# Side-chain changes in a minibinder against Methylocystis phospholipase D

The target was phospholipase D from Methylocystis.

Target sequence: MIHRCWFRIVVGAALLCGIGSLPVRAGDVEIHYAPDENLERIDVDLIRLARVTIDMAVYSLTDWAVVDALIEARRRGVGLHIVLDPSQQHALDRLRPIADDVRMKPAGAYMHLKSYAVDGRLLRSGSANLSASGLKQQDNDLVVLHNPSAAKSFEARFQQL

Starting binder: DDDDDDDDDDEEDEEQIDWLEFILSVLKELIQGSDGSAATQALYQRLLQRYNELRERARRRRQ

The two are predicted to dock like this:
Amino acid sequence: MIHRCWFRIVVGAALLCGIGSLPVRAGDVEIHYAPDENLERIDVDLIRLARVTIDMAVYSLTDWAVVDALIEARRRGVGLHIVLDPSQQHALDRLRPIADDVRMKPAGAYMHLKSYAVDGRLLRSGSANLSASGLKQQDNDLVVLHNPSAAKSFEARFQQL
Amino acid sequence: DDDDDDDDDDEEDEEQIDWLEFILSVLKELIQGSDGSAATQALYQRLLQRYNELRERARRRRQ
């Protein structure tokens, strides 16, 4: 009688075997590809799940849907900490409702990260800037690591920016 | 010859190199710290291949 529970667990674990050409979710890793998928929706959904903090270091942040999701997160009481590259001054106009949560990295080497941690529990990264073209039109990947250690590793780097 | 006008390509490669260096360092820490699932190791190898390709392209442009 015990063997039936064991088989159910094994079958459930095998459902998400990775295949190179398909979007992959194997345990704690998601991979998504633009333009085949709408990466904007994925970022909006991740930000909407935030309950405590978003620590974000991105080179460019101009996508209106992502900015709106960040504004909504702040209204929910989520702690936002956003670092942009200083070459991206034009983004500040769109970020005005959350401007107190945004700073520019000090002058020096470019800050080319495209990453954020949500609630200290996951890390989003990838090739895509948080722009409409990067998330919907260009050939890009988006990676989500559902792993508190990945989020912690990013946050250690984030504090040094 | 075909690289003469492509300053934007150099900036895009450097941009991609920088985030790849970051994410590769995170994945390496997970693998070394026993948080390295098979999926984590596969992602590391895929991104390492992309990183090496971009580094080689950037090196050729400087020659």

None of these binders was made or tested, so every structure and binding effect described here is a prediction.

## Val26Ile, Thr40Glu, Arg50Lys

With Val26Ile, Thr40Glu and Arg50Lys, the binder was predicted to be far looser than the starting design, which remained the current lead. Binder Val26, in the first helix, had rested against target Ala150 and Ser153. In the second helix, Thr40 had grazed target Asp28 and Val29, while Arg50 had no steady partner. The variant could not be placed reliably; glutamate near the acidic Asp28 may have contributed.

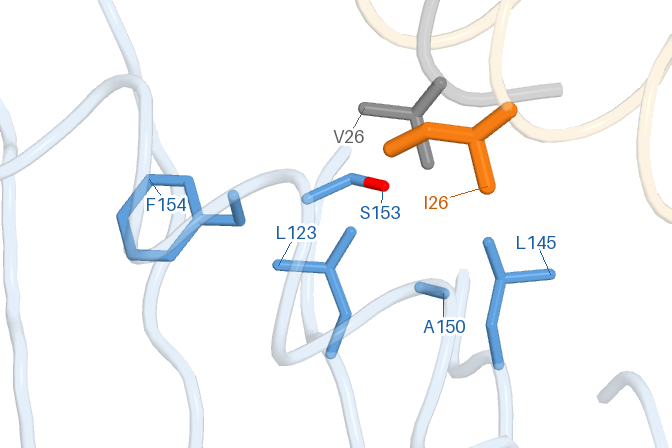
Val26Ile, with the old side chain in gray, the new one in orange, and target residues including Leu123, Ala150 and Ser153 in blue. These views use one predicted model apiece and draw its polar contacts as dashes; only those that persist from model to model count as bonds in the text.

## Val26Ile, Ile31Arg, Ser37Thr

Following Val26Ile, Ile31Arg and Ser37Thr, the target was expected to be bound worse than by the current lead, which was kept. Binder Ile26 retained target Ala150 and Ser153 and also reached Leu123, while binder position 31 stayed out of steady contact. In the binder's loop, Thr37 only brushed target Asp28, where serine had made a hydrogen bond. The added hydrophobic contact was evidently not enough, but no single change could be blamed.

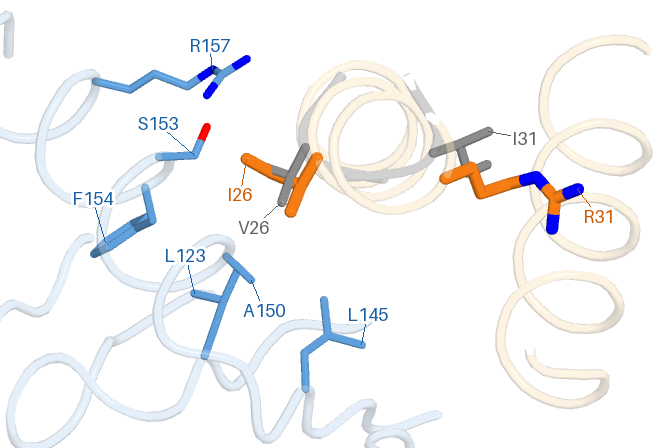
Val26Ile and Ile31Arg, shown with target Leu123, Ala150 and Ser153.

## Glu15Lys, Glu29Leu, Arg46Asn

Far weaker binding was computed for Glu15Lys, Glu29Leu and Arg46Asn, and the variant, which had no dependable pose, was dropped. Binder Glu15 had formed a salt bridge with target Lys114, so lysine there probably turned attraction into repulsion. Binder Glu29 and Arg46 had hydrogen-bonded to target Ser153 and Tyr33, respectively. A leucine side chain cannot make such a bond, and asparagine has much less reach than arginine.

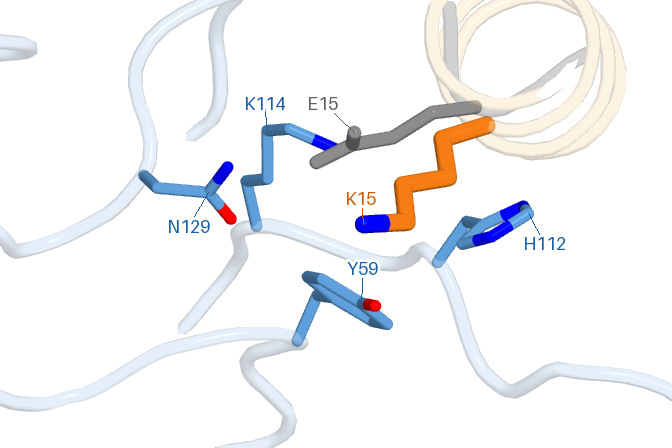
Glu15Lys laid onto the earlier design's pose, near target His112, Lys114 and Asn129.

## Trp19Leu, Leu43Asp, Arg46Phe

The Trp19Leu, Leu43Asp and Arg46Phe variant greatly reduced predicted binding and was set aside. Binder Trp19 had lain against target Gly126 and Ser127, binder Leu43 against target Val143, and binder Arg46 against target Tyr33. No reliable complex emerged. Shrinking the broad indole, putting a charge beside a hydrophobic valine and removing arginine's hydrogen bond were all plausible costs.

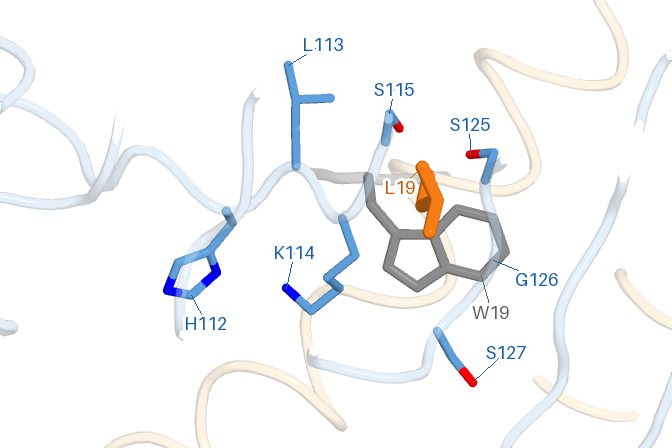
Trp19Leu beside target Ser125, Gly126 and Ser127.

## Glu12His, Phe22Tyr, Arg50Lys

With Glu12His, Phe22Tyr and Arg50Lys, the binder was predicted to be tighter, and it became the current lead. Binder Lys50 formed a salt bridge with target Asp141, where arginine had found no steady partner, and binder His12 came into light contact with target Asp139 and Asn140. Binder Tyr22 kept the ring's contacts with target Leu113 and Arg157 but gave up Leu123 and Phe154.

Elsewhere, binder Trp19 gained contact with target Ser125. Binder Glu15 kept its salt bridge to target Lys114 but lost its packing there and its hydrogen bond to Asn129, and binder Gln16 lost its bond to the backbone of target Ser127. The new charge pair may have helped offset these losses, although its contribution was not isolated.

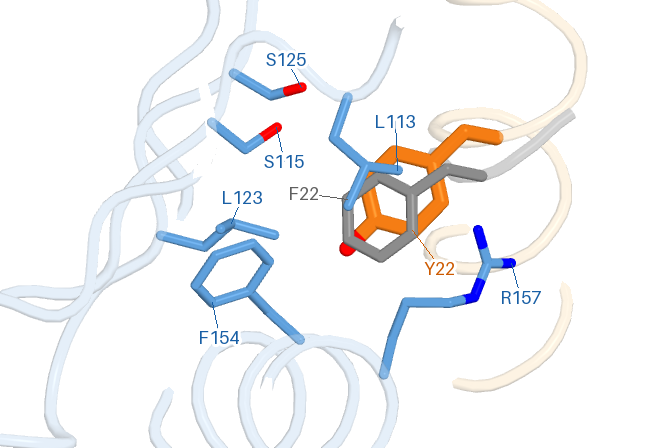
Phe22Tyr among target Leu113, Leu123, Phe154 and Arg157.

## Trp19Tyr, Leu30Gln, Ser37Lys

Following Trp19Tyr, Leu30Gln and Ser37Lys, the target was expected to be bound far worse, and the current lead stood. Binder Trp19 had spanned target Ser125, Gly126, Ser127, Asp141 and Val143, with hydrogen bonds to Ser125 and the Gly126 backbone. Tyrosine probably could not reproduce that fit, though the variant's placement was too uncertain to tell. Glutamine also made binder Leu30's contact with target Ala150 more polar, and lysine replaced the serine bonded to target Asp28.

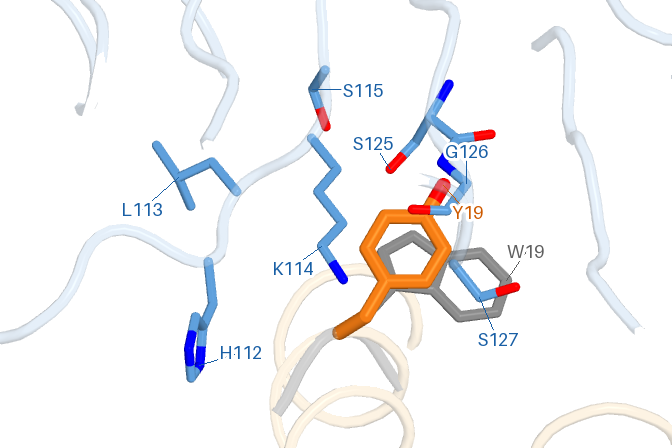
Trp19Tyr superimposed on the earlier design's pose, with target Ser125, Gly126 and Ser127.

## Tyr22Phe, Leu30Ile, Leu43Arg

Much weaker binding was computed for Tyr22Phe, Leu30Ile and Leu43Arg, which gave no credible pose and were not kept. The first two changes were conservative. Binder Leu43, however, had nestled against target Val29, Ile31 and Val143, and placing a long, charged arginine on those hydrophobic strand residues seemed the likeliest cause.

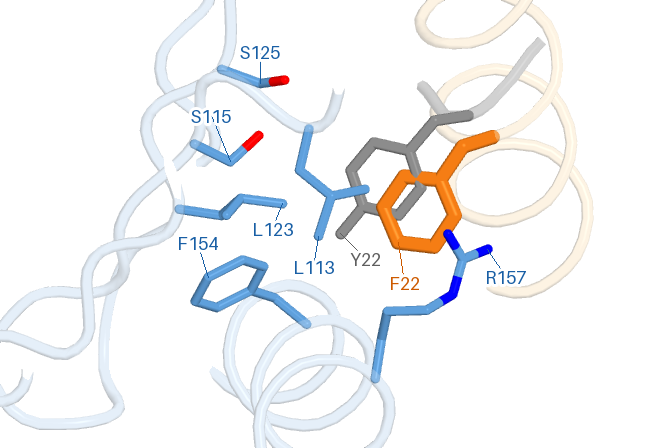
Tyr22Phe laid onto the earlier design's pose, near target Leu113, Phe154 and Arg157.

## Asp5Phe, Asp7Gly, Tyr22His

The Asp5Phe, Asp7Gly and Tyr22His variant sharply reduced predicted binding, could not be positioned reliably and was discarded. Both aspartates lay in the binder's N-terminal loop without steady target contacts, whereas Tyr22 had leaned on target Leu113 and Arg157. The smaller, more polar histidine may have covered that surface poorly, though an indirect effect of the loop changes remained possible.

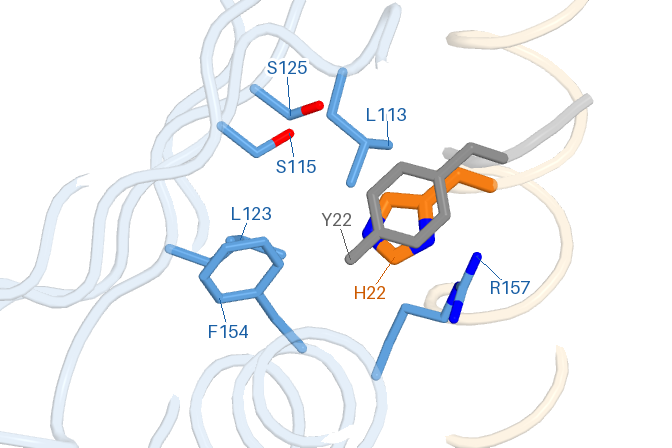
Tyr22His with target Leu113, Leu123 and Arg157.

## Tyr22Gln, Ile23His, Arg46Gly

With Tyr22Gln, Ile23His and Arg46Gly, the binder was predicted to be far looser than the current lead, which stayed. The changes removed the aromatic ring beside target Leu113, put a polar ring where isoleucine had met target Ser125, and deleted the side chain bonded to target Tyr33. Glycine may also have destabilized the second helix. No trustworthy pose was available to distinguish these effects.

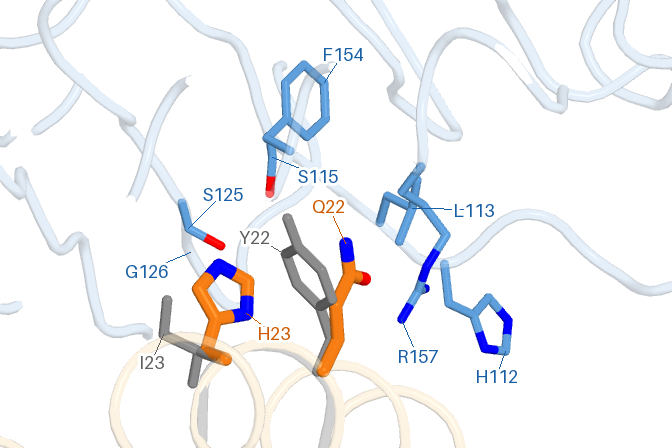
Tyr22Gln and Ile23His overlaid on the earlier design's pose, with target Leu113, Ser125 and Arg157.

## His12Tyr, Asp35Met, Ala39Leu

Following His12Tyr, Asp35Met and Ala39Leu, the target was expected to be bound much worse, and none was carried forward. Binder His12 had only skimmed target Asp139 and Asn140, but loop residue Asp35 had hydrogen-bonded to target Ser149, and binder Ala39 had sat against target Ala26 and Val29. The variant found no settled position, perhaps because methionine forfeited the bond and leucine crowded a close approach.

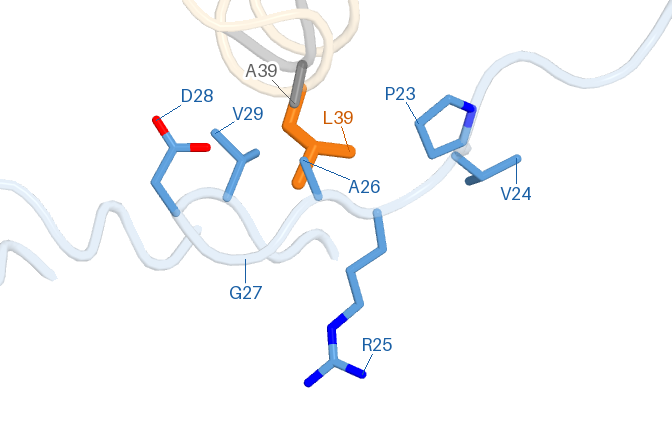
Ala39Leu laid onto the earlier design's pose, beside target Ala26, Asp28 and Val29.

## Asp4Thr, Asp5Glu, Leu30Ile

Essentially unaltered binding was computed for Asp4Thr, Asp5Glu and Leu30Ile, so the current lead was retained. Binder Thr4 had no steady partner, and Glu5 lightly touched target Asn129 and Gln138. Binder Ile30 kept target Asn147 and Ala150 but lost Ser149, while binder Asp18 lost its hydrogen bond to target His112. Position 30 thus appeared to tolerate an aliphatic side chain of similar size, which strengthened the earlier suspicion of Leu43Arg.

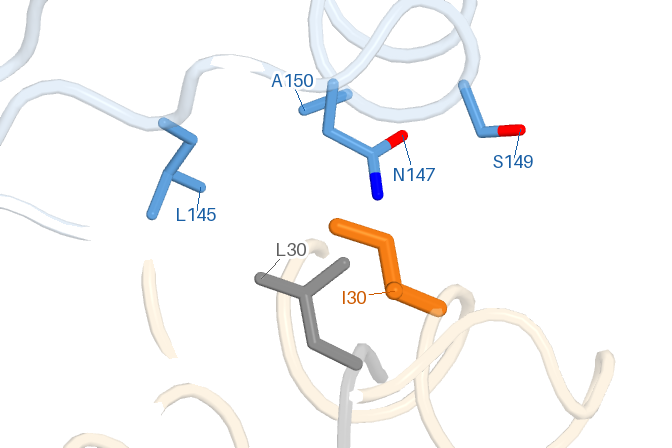
Leu30Ile with target Asn147, Ser149 and Ala150.

## Glu15Gly, Gln16Glu, Leu30Phe

The Glu15Gly, Gln16Glu and Leu30Phe variant greatly reduced predicted binding, lacked a reliable pose and was dropped. Glycine removed the charge paired with target Lys114. Binder Gln16 had contacted target Ser127 and bonded to the Asp139 backbone, where a negative glutamate might be repelled. Phenylalanine may also have been too bulky for leucine's place against target Asn147, Ser149 and Ala150.

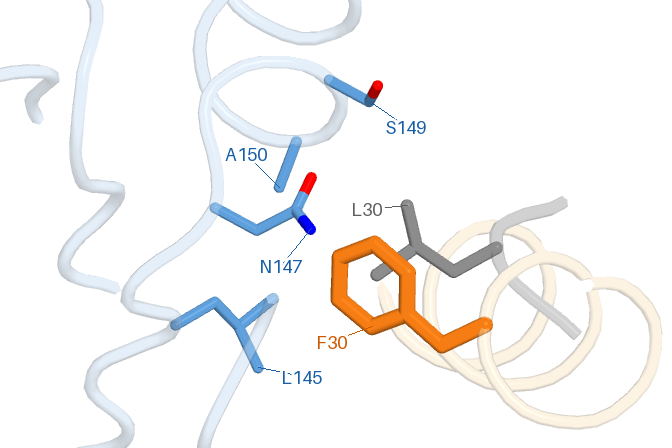
Leu30Phe beside target Leu145, Asn147, Ser149 and Ala150.

## Asp7Gly, Glu15Gly, Ala39Leu

With Asp7Gly, Glu15Gly and Ala39Leu, the binder was predicted to be looser, leaving the current lead in place. The pose shifted, and the backbone of binder Gly7 hydrogen-bonded to target Tyr59. Binder Gly15 lost both the contact with target His112 and the salt bridge to Lys114, while binder Leu39 kept target Val29 but not Ala26. The new bond apparently did not repay these losses.

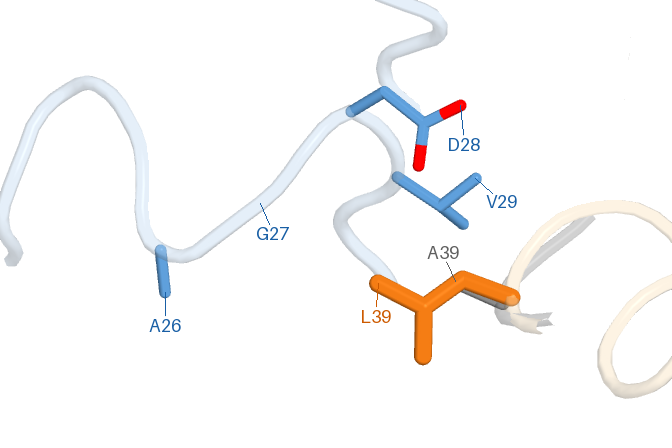
Ala39Leu with target Ala26, Gly27, Asp28 and Val29.

## Leu30Phe, Asp35Leu, Arg46Tyr

Following Leu30Phe, Asp35Leu and Arg46Tyr, the target was expected to be bound far worse, and the variant was rejected. Its placement was uncertain. Binder Leu30 and Asp35 had both met target Ser149, so the changes may have crowded that patch while removing its polar partner. Tyrosine might also have been unable to reproduce binder Arg46's hydrogen bond to target Tyr33.

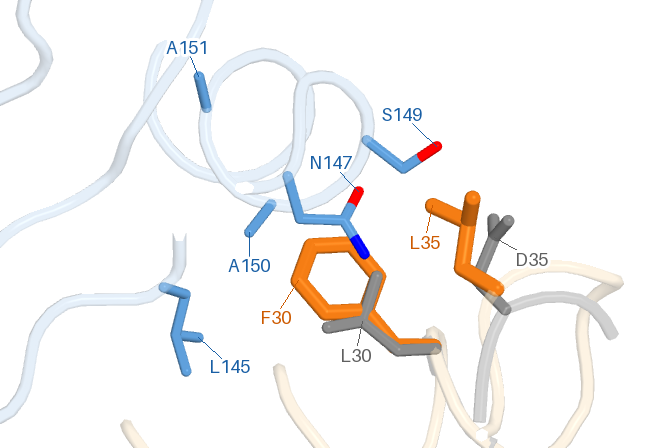
Leu30Phe and Asp35Leu superimposed on the earlier design's pose, near target Asn147, Ser149 and Ala150.

## Tyr22Arg, Ile23Leu, Arg46Gln

Far weaker binding was computed for Tyr22Arg, Ile23Leu and Arg46Gln, which yielded no dependable complex and were not adopted. Arginine replaced the binder ring lying against target Leu113 and Arg157, possibly trading packing for charge repulsion. The altered branching beside target Ser125 and the shorter side chain facing target Tyr33 could have added to the cost.

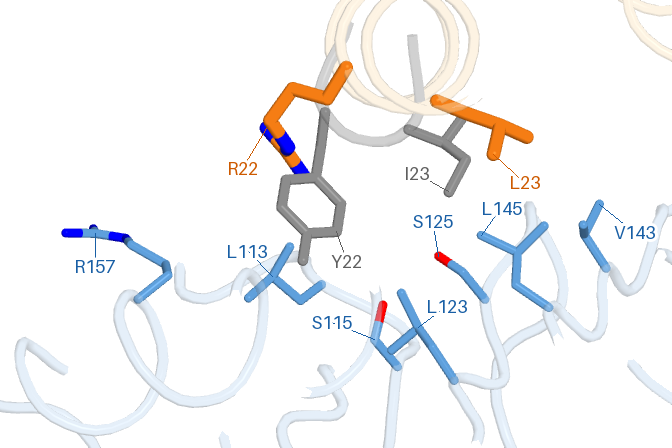
Tyr22Arg and Ile23Leu among target Leu113, Ser125, Val143 and Arg157.

## Ile23Leu, Val26Ile, Ala39Phe

The Ile23Leu, Val26Ile and Ala39Phe variant sharply reduced predicted binding relative to the current lead, which was kept. Binder Ile23 had touched target Ser125, binder Val26 target Ala150, and binder Ala39 target Ala26 and Val29. All the replacements were hydrophobic, yet no convincing pose resulted. That suggested a problem of shape, most plausibly the large ring replacing a methyl group at position 39.

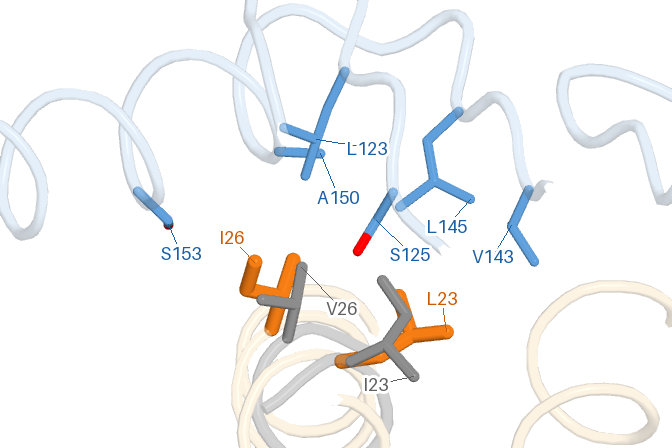
Val26Ile and Ile23Leu with target Ser125, Val143 and Ala150.

## Asp7His, Trp19Asn, Val26Arg

With Asp7His, Trp19Asn and Val26Arg, the binder was predicted to be much looser and was set aside. Binder Asp7 had made no steady contact. Asparagine was probably too small to cover Trp19's footprint around target Gly126, and arginine brought bulk and charge to valine's nonpolar contact with target Ala150. Either could explain why the variant had no well-defined position.

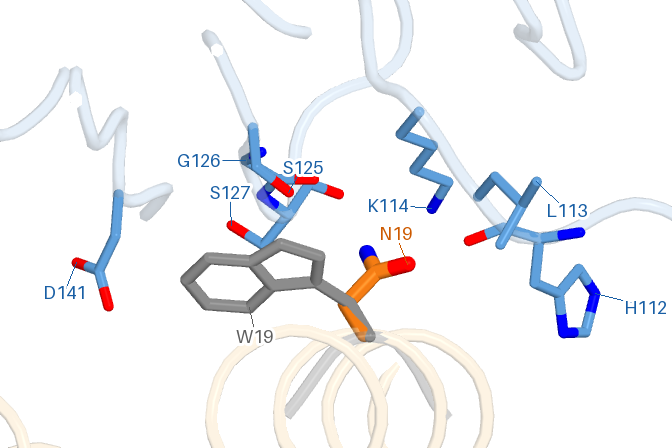
Trp19Asn overlaid on the earlier design's pose, with target Ser125, Gly126, Ser127 and Asp141.

## Gln16Met, Ser37Thr, Ala39Gly

Following Gln16Met, Ser37Thr and Ala39Gly, the target was expected to be bound better, and this variant became the current lead. Binder Met16 stayed against target Ser127 without glutamine's bond to the Asp139 backbone. Binder Thr37 kept the hydrogen bond to target Asp28 and added packing there. Binder Gly39 only grazed target Ile9, Asp28 and Val29, and binder Asp18 lost its bond to target His112.

Removing alanine's methyl may have let threonine settle against the target, which would fit its weaker contact earlier, when Ala39 was present. The changes were not separated, however, and the contacts only partly explained the gain.

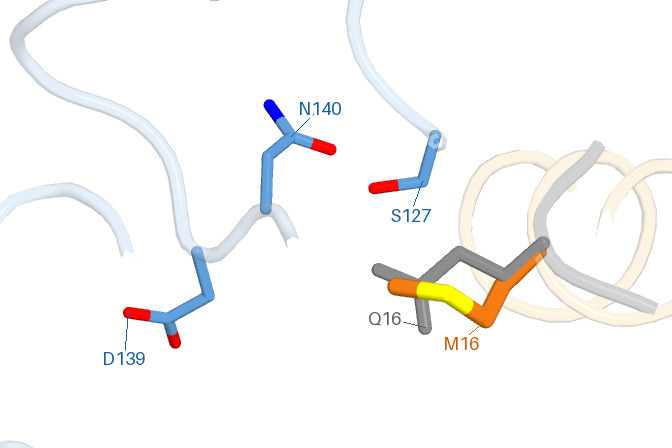
Gln16Met near target Ser127, Asp139 and Asn140.

## Asp18Asn, Glu29Ile, Gly39Ser

Much weaker binding was computed for Asp18Asn, Glu29Ile and Gly39Ser, so the current lead stood. Binder Asp18 had been in only slight contact with target His112. Isoleucine could not preserve binder Glu29's hydrogen bond to target Ser153, and serine's hydroxyl may have fitted poorly near target Asp28 and Val29. Without a reliable pose, the size of the loss remained unexplained.

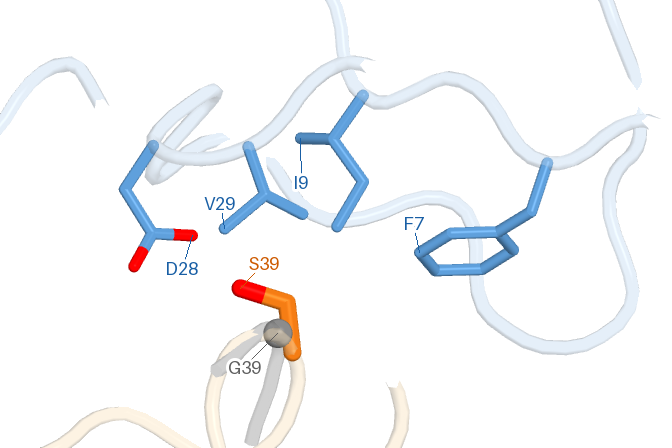
Gly39Ser laid onto the earlier design's pose, beside target Ile9, Asp28 and Val29.

## The final design and what the target favored

The best design carried Glu12His, Gln16Met, Phe22Tyr, Ser37Thr, Ala39Gly and Arg50Lys. It was predicted to bind far better than the starting design, with a confidently modelled interface.

Final binder: DDDDDDDDDDEHDEEMIDWLEYILSVLKELIQGSDGTAGTQALYQRLLQKYNELRERARRRRQ

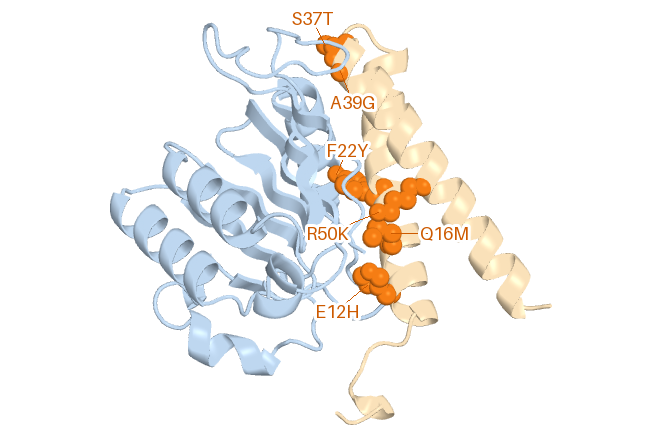
The whole final complex, with the target in pale blue, the binder in pale orange and the side chains that differ from the start as orange spheres.

Along the binder's first helix, the predictions favored tryptophan at position 19, spread over target Ser125 to Ser127, Asp141 and Val143, and an aromatic ring at 22 against target Leu113. Aliphatic binder residues Ile23, Val26, Leu27 and Leu30 continued the contact across target Val143, Leu145 and Ala150. From the second helix, Leu43 covered target Val29, Ile31 and Val143.

Around this core, the favored design had salt bridges from binder Glu15 to target Lys114 and from binder Lys50 to target Asp141. Binder His12, Glu29, Asp35 and Thr37 hydrogen-bonded to the target's Asp139 backbone, Ser153, Ser149 and Asp28, respectively, and binder Met16 rested on target Ser127. Binder position 39 fared best as glycine or alanine.

The predictions disfavored variants that shrank Trp19, removed or reversed the charge at 15, put histidine, glutamine or arginine at 22, charged 26 or 43, enlarged 30 or 39, or made 29 or 35 hydrophobic. Every variant replacing binder Arg46 also fared badly, although that residue was not among the final contacts. Because changes always came in groups, these preferences remained inferences about the individual positions.